# Designing a nanobody against a carboxypeptidase-like regulatory domain

How can a binder cover greasy side chains and exposed backbone while also accommodating the negative charges beside them? Nonpolar surface is usually best buried, whereas charged and polar groups resist leaving water unless they find a partner. This is the problem posed by our site, on a carboxypeptidase-like regulatory domain-containing protein from Bacteroidota. All structures and binding outcomes here come from computer prediction, and none is a measurement.

Target sequence: MQTKRLTCFQLGLLTLALSFSSNLKADPGLTSTTQKPETTHAVASTDLKGVVSDETTSEPLAGVAMQYNGKTYYSDLEGKFSLPVGKSKSGNVNVTLISYQAQQLDLKTAPSGEWKITLKPH

Starting nanobody: EVQLVESGGGLVQAGESLRLSCAASGSTADPILMGWYRQPPGKQREGVAAIYLPGLIIYAESVKGRFAISKANAKNTVYLQMNSLRPEDTAVYYCKVRWGLRSYWGQGTQVTVSS

Residues are numbered sequentially along each chain, without an antibody numbering scheme.

In the starting model, Ile32 of the binder's CDR1 rests on target Ile98. In CDR2, Tyr52 covers target Ala62 and Gly63, Leu56 meets target Tyr74, and Ile58 meets target Leu77. Framework Tyr37 also lies against that leucine and hydrogen-bonds to its backbone, while the backbone of framework Gly47 bonds to target Glu78.

In CDR3, Lys96, Arg98 and Ser103 converge on target Glu59. Arg98 also reaches target Asp54 and Tyr100, and binder Leu101 lies across target Ser99, Tyr100 and Pro121.

Each mutant is built on, and compared with, the best design so far, which we call the template. Mutations always refer to the binder.

## CDR2 over target Ala62 and Gly63

Tyr52Phe is predicted to boost binding. The ring still covers target Ala62 and Gly63 and now touches Leu77 too, although binder Arg98 loses its salt bridge to target Asp54. The mutation removes only a hydroxyl, so a reasonable inference is that this largely nonpolar patch is better served without it. Phe52 enters the template.

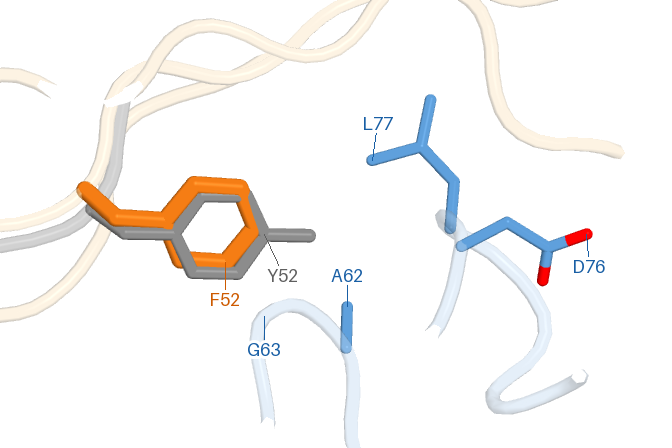
Tyr52Phe beside target Ala62, Gly63, Asp76 and Leu77, with the old side chain gray, the new one orange and target residues blue. These views use one predicted model apiece and draw its polar contacts as dashes; a bond that most other predictions lack is treated as absent in the text.

## CDR3 and target Glu59

Together, Lys96Pro, Arg98Pro and Ser103Gln are computed to be highly unfavorable. The original side chains all engage target Glu59, through salt bridges or a hydrogen bond, and Arg98 also bonds to target Tyr100. The mutant cannot be placed reliably on the target, so its contacts are unknown. Lost positive charge and proline's restricted backbone could both contribute, but we cannot divide the blame. The template stays.

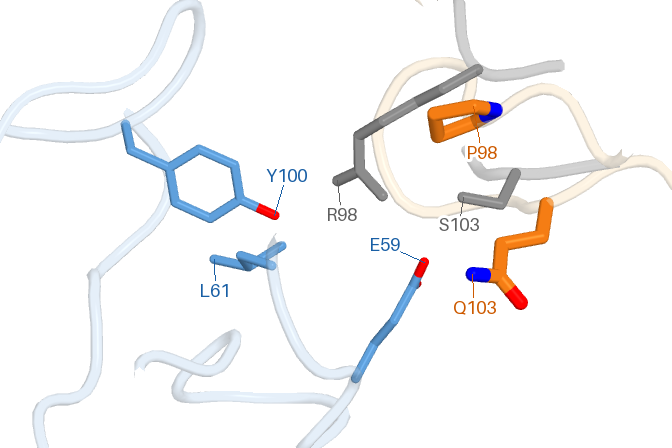
Arg98Pro and Ser103Gln near target Glu59, Leu61 and Tyr100, with the mutant laid onto the earlier pose.

Ser103Arg alone leaves predicted binding essentially unchanged. The serine's hydrogen bond to target Glu59 gives way to packing and a salt bridge, while binder Arg98 loses its bond to target Tyr100. These effects may cancel, or a glutamate already paired with positive charges may gain little from another. Ser103 is kept.

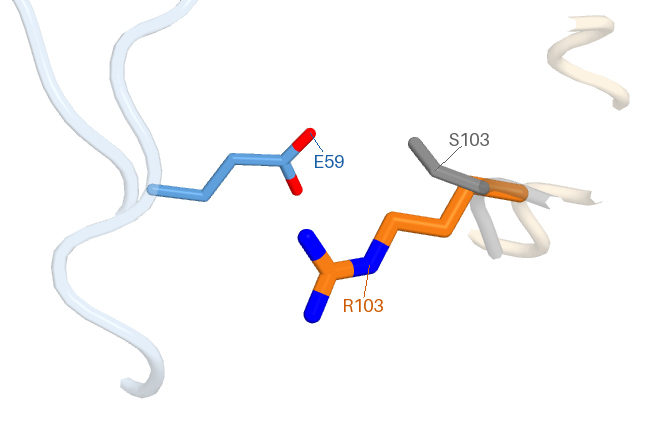
Ser103Arg next to target Glu59.

## Nonpolar contacts of CDR1 and CDR2

Ile32Pro is predicted to diminish binding. Isoleucine rests against target Ile98, which proline only grazes. Proline also constrains the backbone and removes an amide hydrogen, so the cost may lie in the shape of CDR1 as much as in the reduced contact. The mutation is dropped.

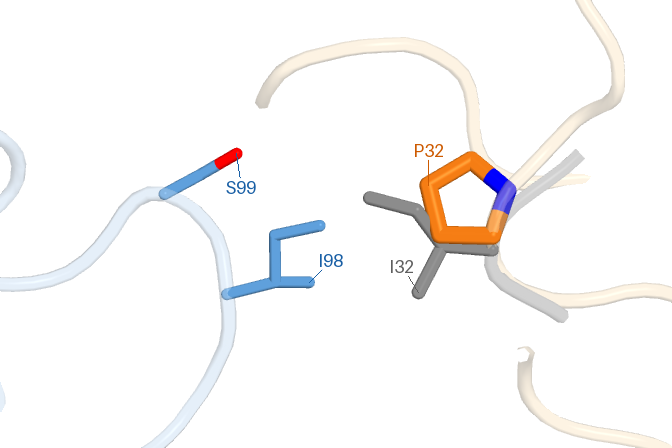
Ile32Pro near target Ile98 and Ser99.

For Leu56Trp, the computed effect is unfavorable. Tryptophan keeps leucine's contact with target Tyr74 and adds Gly63, but the nanobody shifts on the target. Touching more surface need not help: the large, rigid ring may fit only at the expense of the surrounding interface. Leu56 stays.

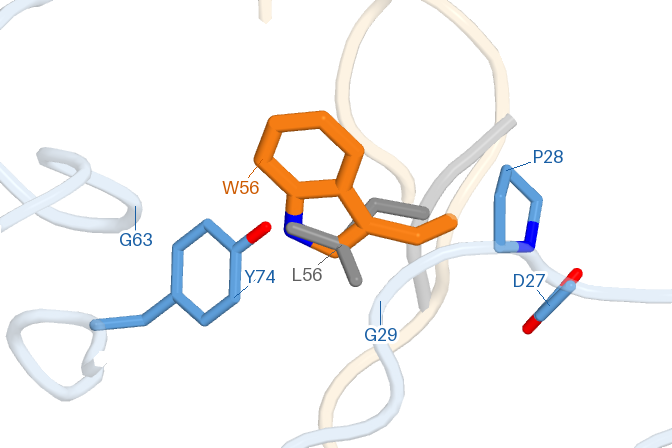
Leu56Trp with target Asp27, Pro28, Gly29, Gly63 and Tyr74, the old binder laid onto the new pose.

Ile58Val is expected to diminish binding. Valine, shorter by one carbon, only brushes target Leu77 where isoleucine sits against it, and the binder repositions. This suggests that position 58 needs enough length to reach the leucine. The template is unchanged.

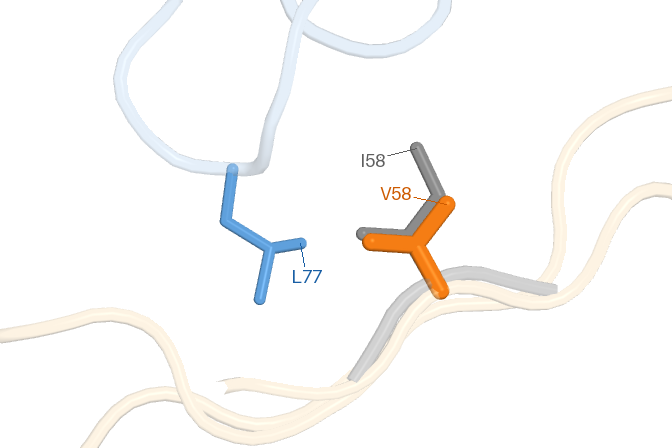
Ile58Val beside target Leu77, with the old binder superposed on the new pose.

The combination of Phe52Glu, Leu56Val and Arg98Thr is computed to be unfavorable. Glu52 trades the ring's packing for a hydrogen bond to the backbone of target Gly63. Val56 still meets target Tyr74, but Thr98 loses arginine's links to target Glu59 and Tyr100. Binder Ile58 gains contact with target Ala62 and Asp76. Placing a carboxylate on a nonpolar patch and removing a salt bridge are both plausible costs, and none of these mutations is kept.

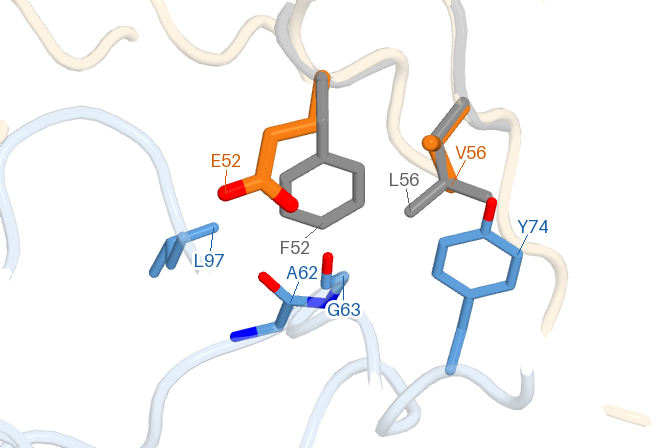
Phe52Glu and Leu56Val among target Ala62, Gly63, Tyr74 and Leu97, with the old binder laid onto the new pose.

Making Ile32Val, Leu33Met and Ile58Leu together is predicted to boost binding. Val32 only skims target Ile98, and Met33 loses leucine's marginal contact with target Ala62. Leu58 packs against target Leu77, as isoleucine does, and the nanobody settles differently. These contacts do not explain the gain. They do show that light contact at position 32 can be tolerated, which points toward a backbone explanation for the proline result. All three mutations join the template.

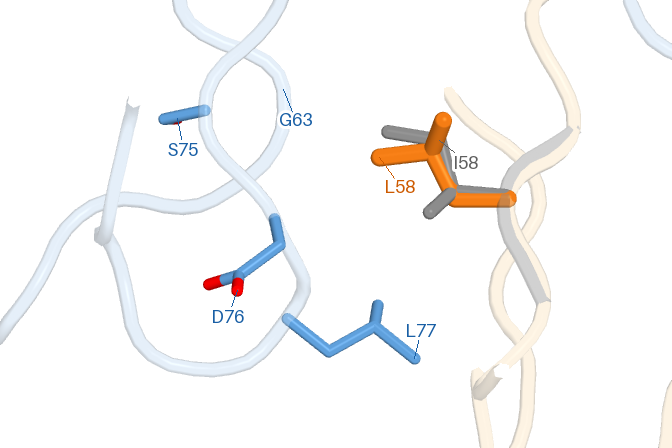
Ile58Leu near target Gly63, Ser75, Asp76 and Leu77, with the old binder superposed on the new pose.

Phe52Leu, Leu53His and Leu58Thr, applied jointly, are predicted to diminish binding sharply. In this template Phe52 covers target Ala62 and Gly63, and Leu52 retains only Ala62. His53 lies against target Ile98, which leucine merely grazes, and Thr58 still contacts target Leu77 in a shifted pose. A short, polar threonine may be a poor partner for that leucine, though its effect is not isolated. The mutant is set aside.

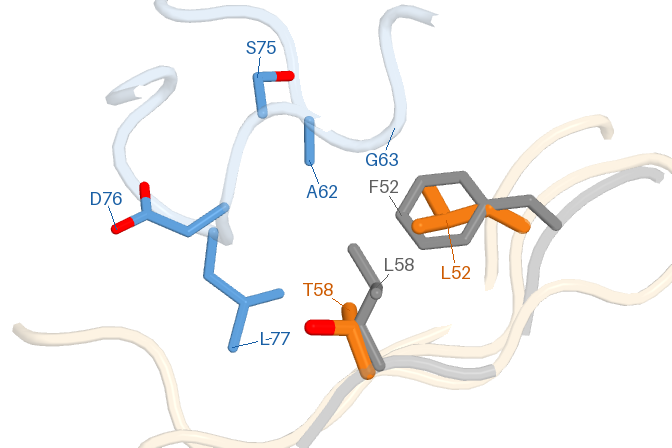
Phe52Leu and Leu58Thr with target Ala62, Gly63, Ser75, Asp76 and Leu77.

## The rim of the interface and CDR3

With Asp30Ser, Leu53Val and Trp99Asp, predicted binding stays about level. Binder positions 30, in CDR1, and 99, in CDR3, have no persistent contact with the target before or after. Val53 packs more fully against target Ile98 than leucine does, and the pose moves, but there is no net benefit. We keep the template.

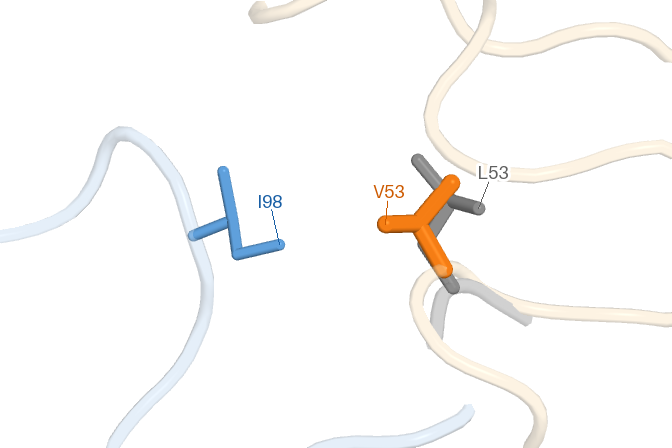
Leu53Val beside target Ile98.

Trp99Asp by itself is also computed to be neutral. Neither side chain engages the target consistently, which probably explains why so drastic a change of size and charge matters so little. Trp99 remains.

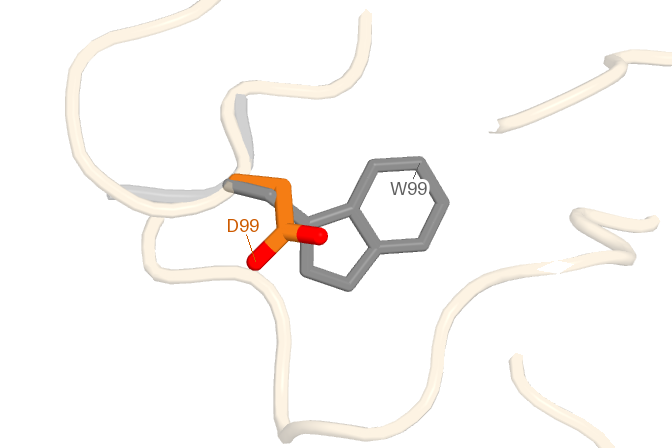
Trp99Asp, with no target residue close enough to be drawn.

The mutant carrying Leu56Val, Arg98Ser and Leu101Ile is computed to be strongly unfavorable. Val56 keeps contact with target Tyr74. Binder Arg98 by now only brushes target Leu61, and serine makes no lasting contact. Ile101 holds target Tyr100 and Pro121 but loses Ser99.

The effects also spread. As the binder shifts, its Leu58 gains target Asp76, but its Tyr37 stops packing against target Leu77 and its Ser103 loses the bond to target Glu59. The cost may come from this wider disturbance, and the mutations are discarded.

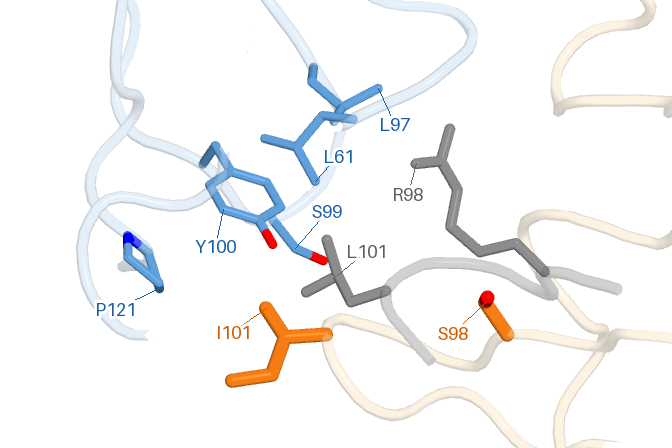
Leu101Ile and Arg98Ser near target Leu61, Leu97, Ser99, Tyr100 and Pro121.

## CDR2 along the strand from target Tyr74 to Leu77

A large drop in binding is predicted for Leu58Trp. Tryptophan contacts target Asp76 as well as Leu77, the pose changes, and binder Ala50 and Phe52 also come against Leu77. The added contacts do not account for the loss, but the bulky ring may force a poorer overall fit. Leu58 is retained.

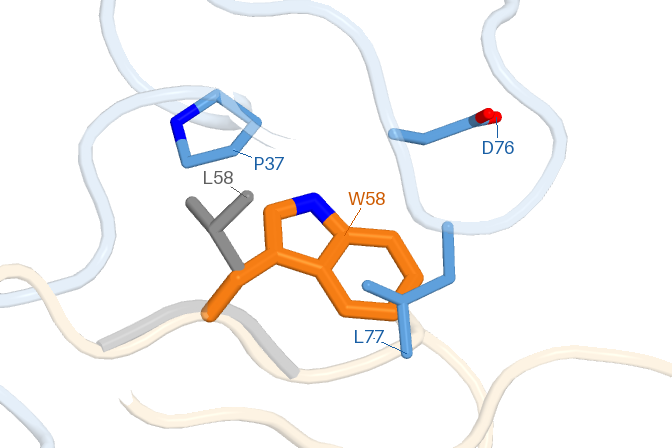
Leu58Trp with target Pro37, Asp76 and Leu77, the old binder laid onto the new pose.

Leu56Asp is predicted to diminish binding greatly. Aspartate gives up leucine's packing on target Tyr74, the nanobody moves, and framework Tyr37 loses its packing on target Leu77. A small carboxylate prefers water to an aromatic face. Taken with the tryptophan result, this suggests that position 56 needs a nonpolar side chain of moderate size, and leucine stays.

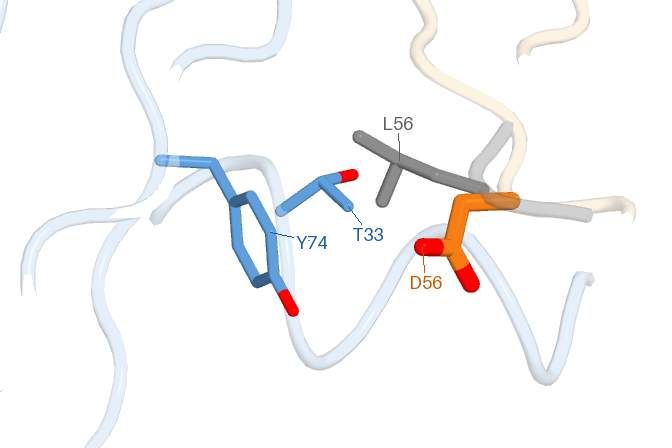
Leu56Asp near target Thr33 and Tyr74, with the old binder superposed on the new pose.

Reverting position 58 with Leu58Ile makes no appreciable difference to computed binding. Both isomers pack against target Leu77, and in the adjusted pose binder Phe52 regains contact with it. Size and nonpolar character seem to matter more here than branching, so leucine is unlikely to explain the earlier triple mutant's gain alone. The template keeps Leu58.

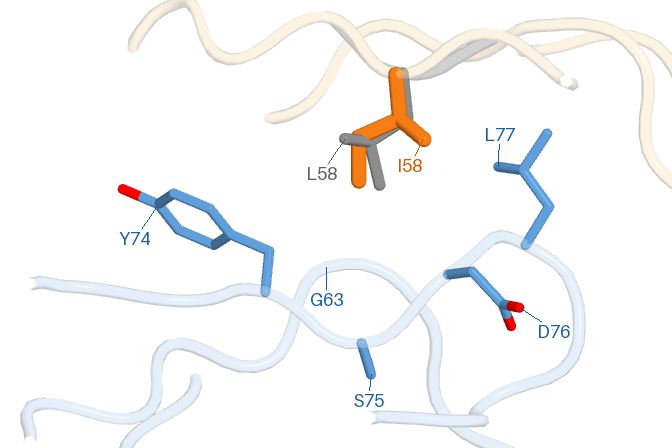
Leu58Ile among target Gly63, Tyr74, Ser75, Asp76 and Leu77.

Phe52Val is predicted to have little effect on binding. Valine touches target Gly63 but not Ala62, which binder Leu58 picks up as the pose shifts. An aromatic ring therefore appears dispensable, perhaps because a neighbor can cover the vacated surface. With no gain, Phe52 stays.

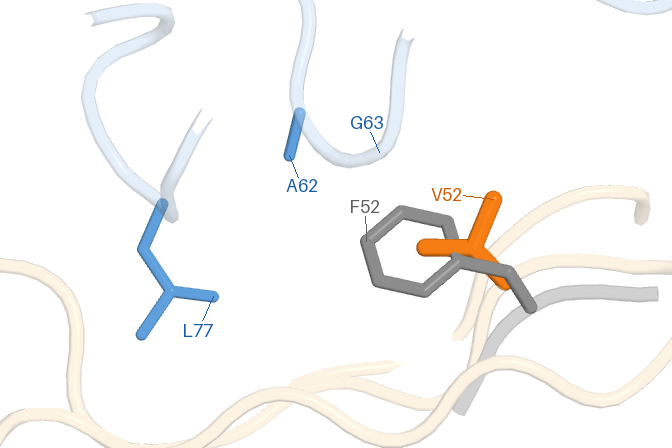
Phe52Val beside target Ala62, Gly63 and Leu77.

Combining Phe52Tyr, Leu58His and Gly100Ala is computed to be very unfavorable. Tyr52 still covers target Ala62 and Gly63, and binder Ala100, like glycine, only grazes target Ser99. In the shifted pose, His58 meets target Asp76 instead of Leu77. Losing the leucine contact and restoring the hydroxyl are both plausible costs, consistent with the single mutants at these positions. Nothing is carried forward.

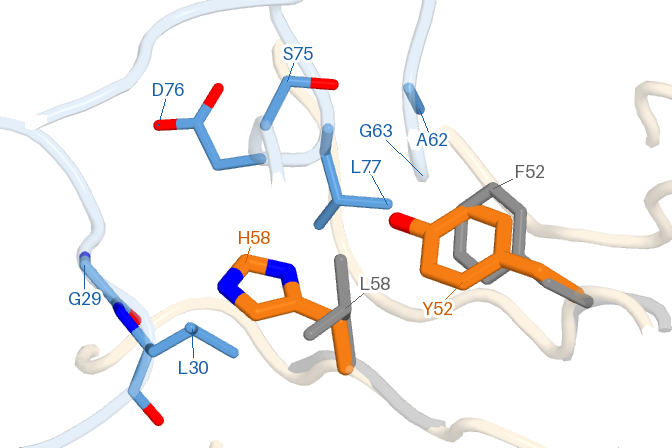
Leu58His and Phe52Tyr with target Gly29, Leu30, Ala62, Gly63, Ser75, Asp76 and Leu77, the old binder laid onto the new pose.

## The CDR3 tip at target Ser99, Tyr100 and Pro121

Pro54Ser, Gly100Arg and Leu101Thr are together predicted to boost binding. Binder position 54, in CDR2, has no regular contact in either form, and Arg100 only grazes target Ser99, as glycine does. Thr101 preserves leucine's contacts with target Ser99, Tyr100 and Pro121. The pose shifts, bringing binder Leu58 against target Asp76.

Threonine may suit this partly polar surface, and arginine may complement the site's negative charge at a distance. However, the contacts offer no clear explanation, and no mutation can be credited individually. All three enter the template.

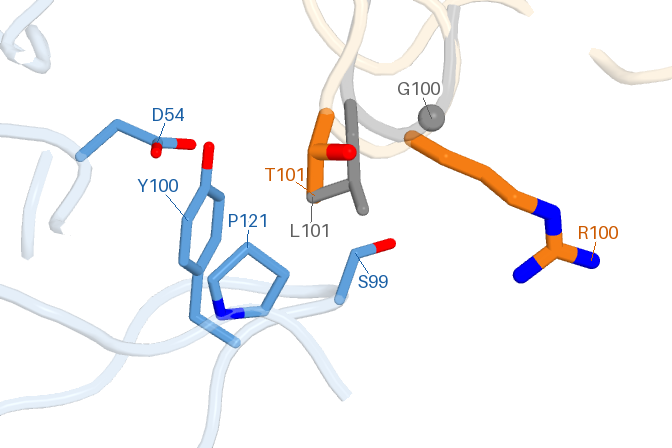
Leu101Thr and Gly100Arg near target Asp54, Ser99, Tyr100 and Pro121.

## The whole interface

This template is the best design overall. It carries Ile32Val, Leu33Met, Tyr52Phe, Pro54Ser, Ile58Leu, Gly100Arg and Leu101Thr, and it is predicted to bind far better than the starting nanobody, with a confidently modelled interface.

Final sequence: EVQLVESGGGLVQAGESLRLSCAASGSTADPVMMGWYRQPPGKQREGVAAIFLSGLILYAESVKGRFAISKANAKNTVYLQMNSLRPEDTAVYYCKVRWRTRSYWGQGTQVTVSS

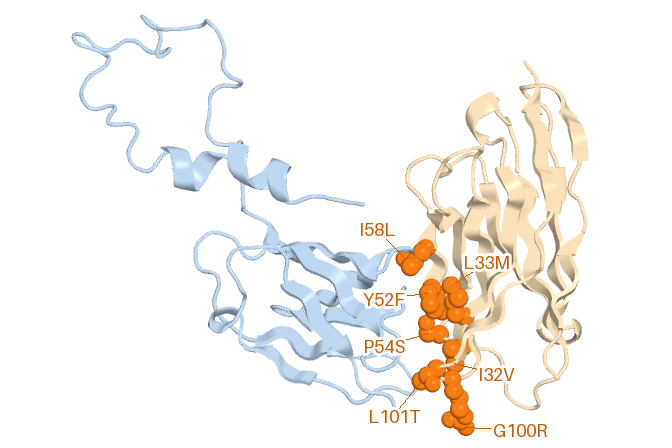
The final complex, with the target pale blue, the binder pale orange and side chains that differ from the start as orange spheres.

The predictions favor medium-sized nonpolar side chains in CDR2. Binder position 56 suits leucine against target Tyr74, and position 58 suits leucine or isoleucine against target Leu77. At position 52, over target Ala62 and Gly63, phenylalanine is preferred to tyrosine, and valine does about as well as phenylalanine. In CDR1, Val32 supplies nonpolar contact with target Ile98 in the final model.

Polar contacts surround this core. The favored design keeps binder Lys96 and Ser103 on target Glu59, and framework Tyr37 and Gly47 bonded to the target's Leu77 backbone and Glu78, respectively. Binder Thr101 covers target Ser99, Tyr100 and Pro121. Every mutant replacing binder Arg98 fares worse in the predictions, although it is never changed alone and makes no firm contact in the final model.

The predictions argue against tryptophan at binder positions 56 and 58, aspartate at 56, valine at 58 and proline at 32. With less certainty, because these appear only in combinations, they also disfavor polar side chains at 58 and prolines at 96 and 98.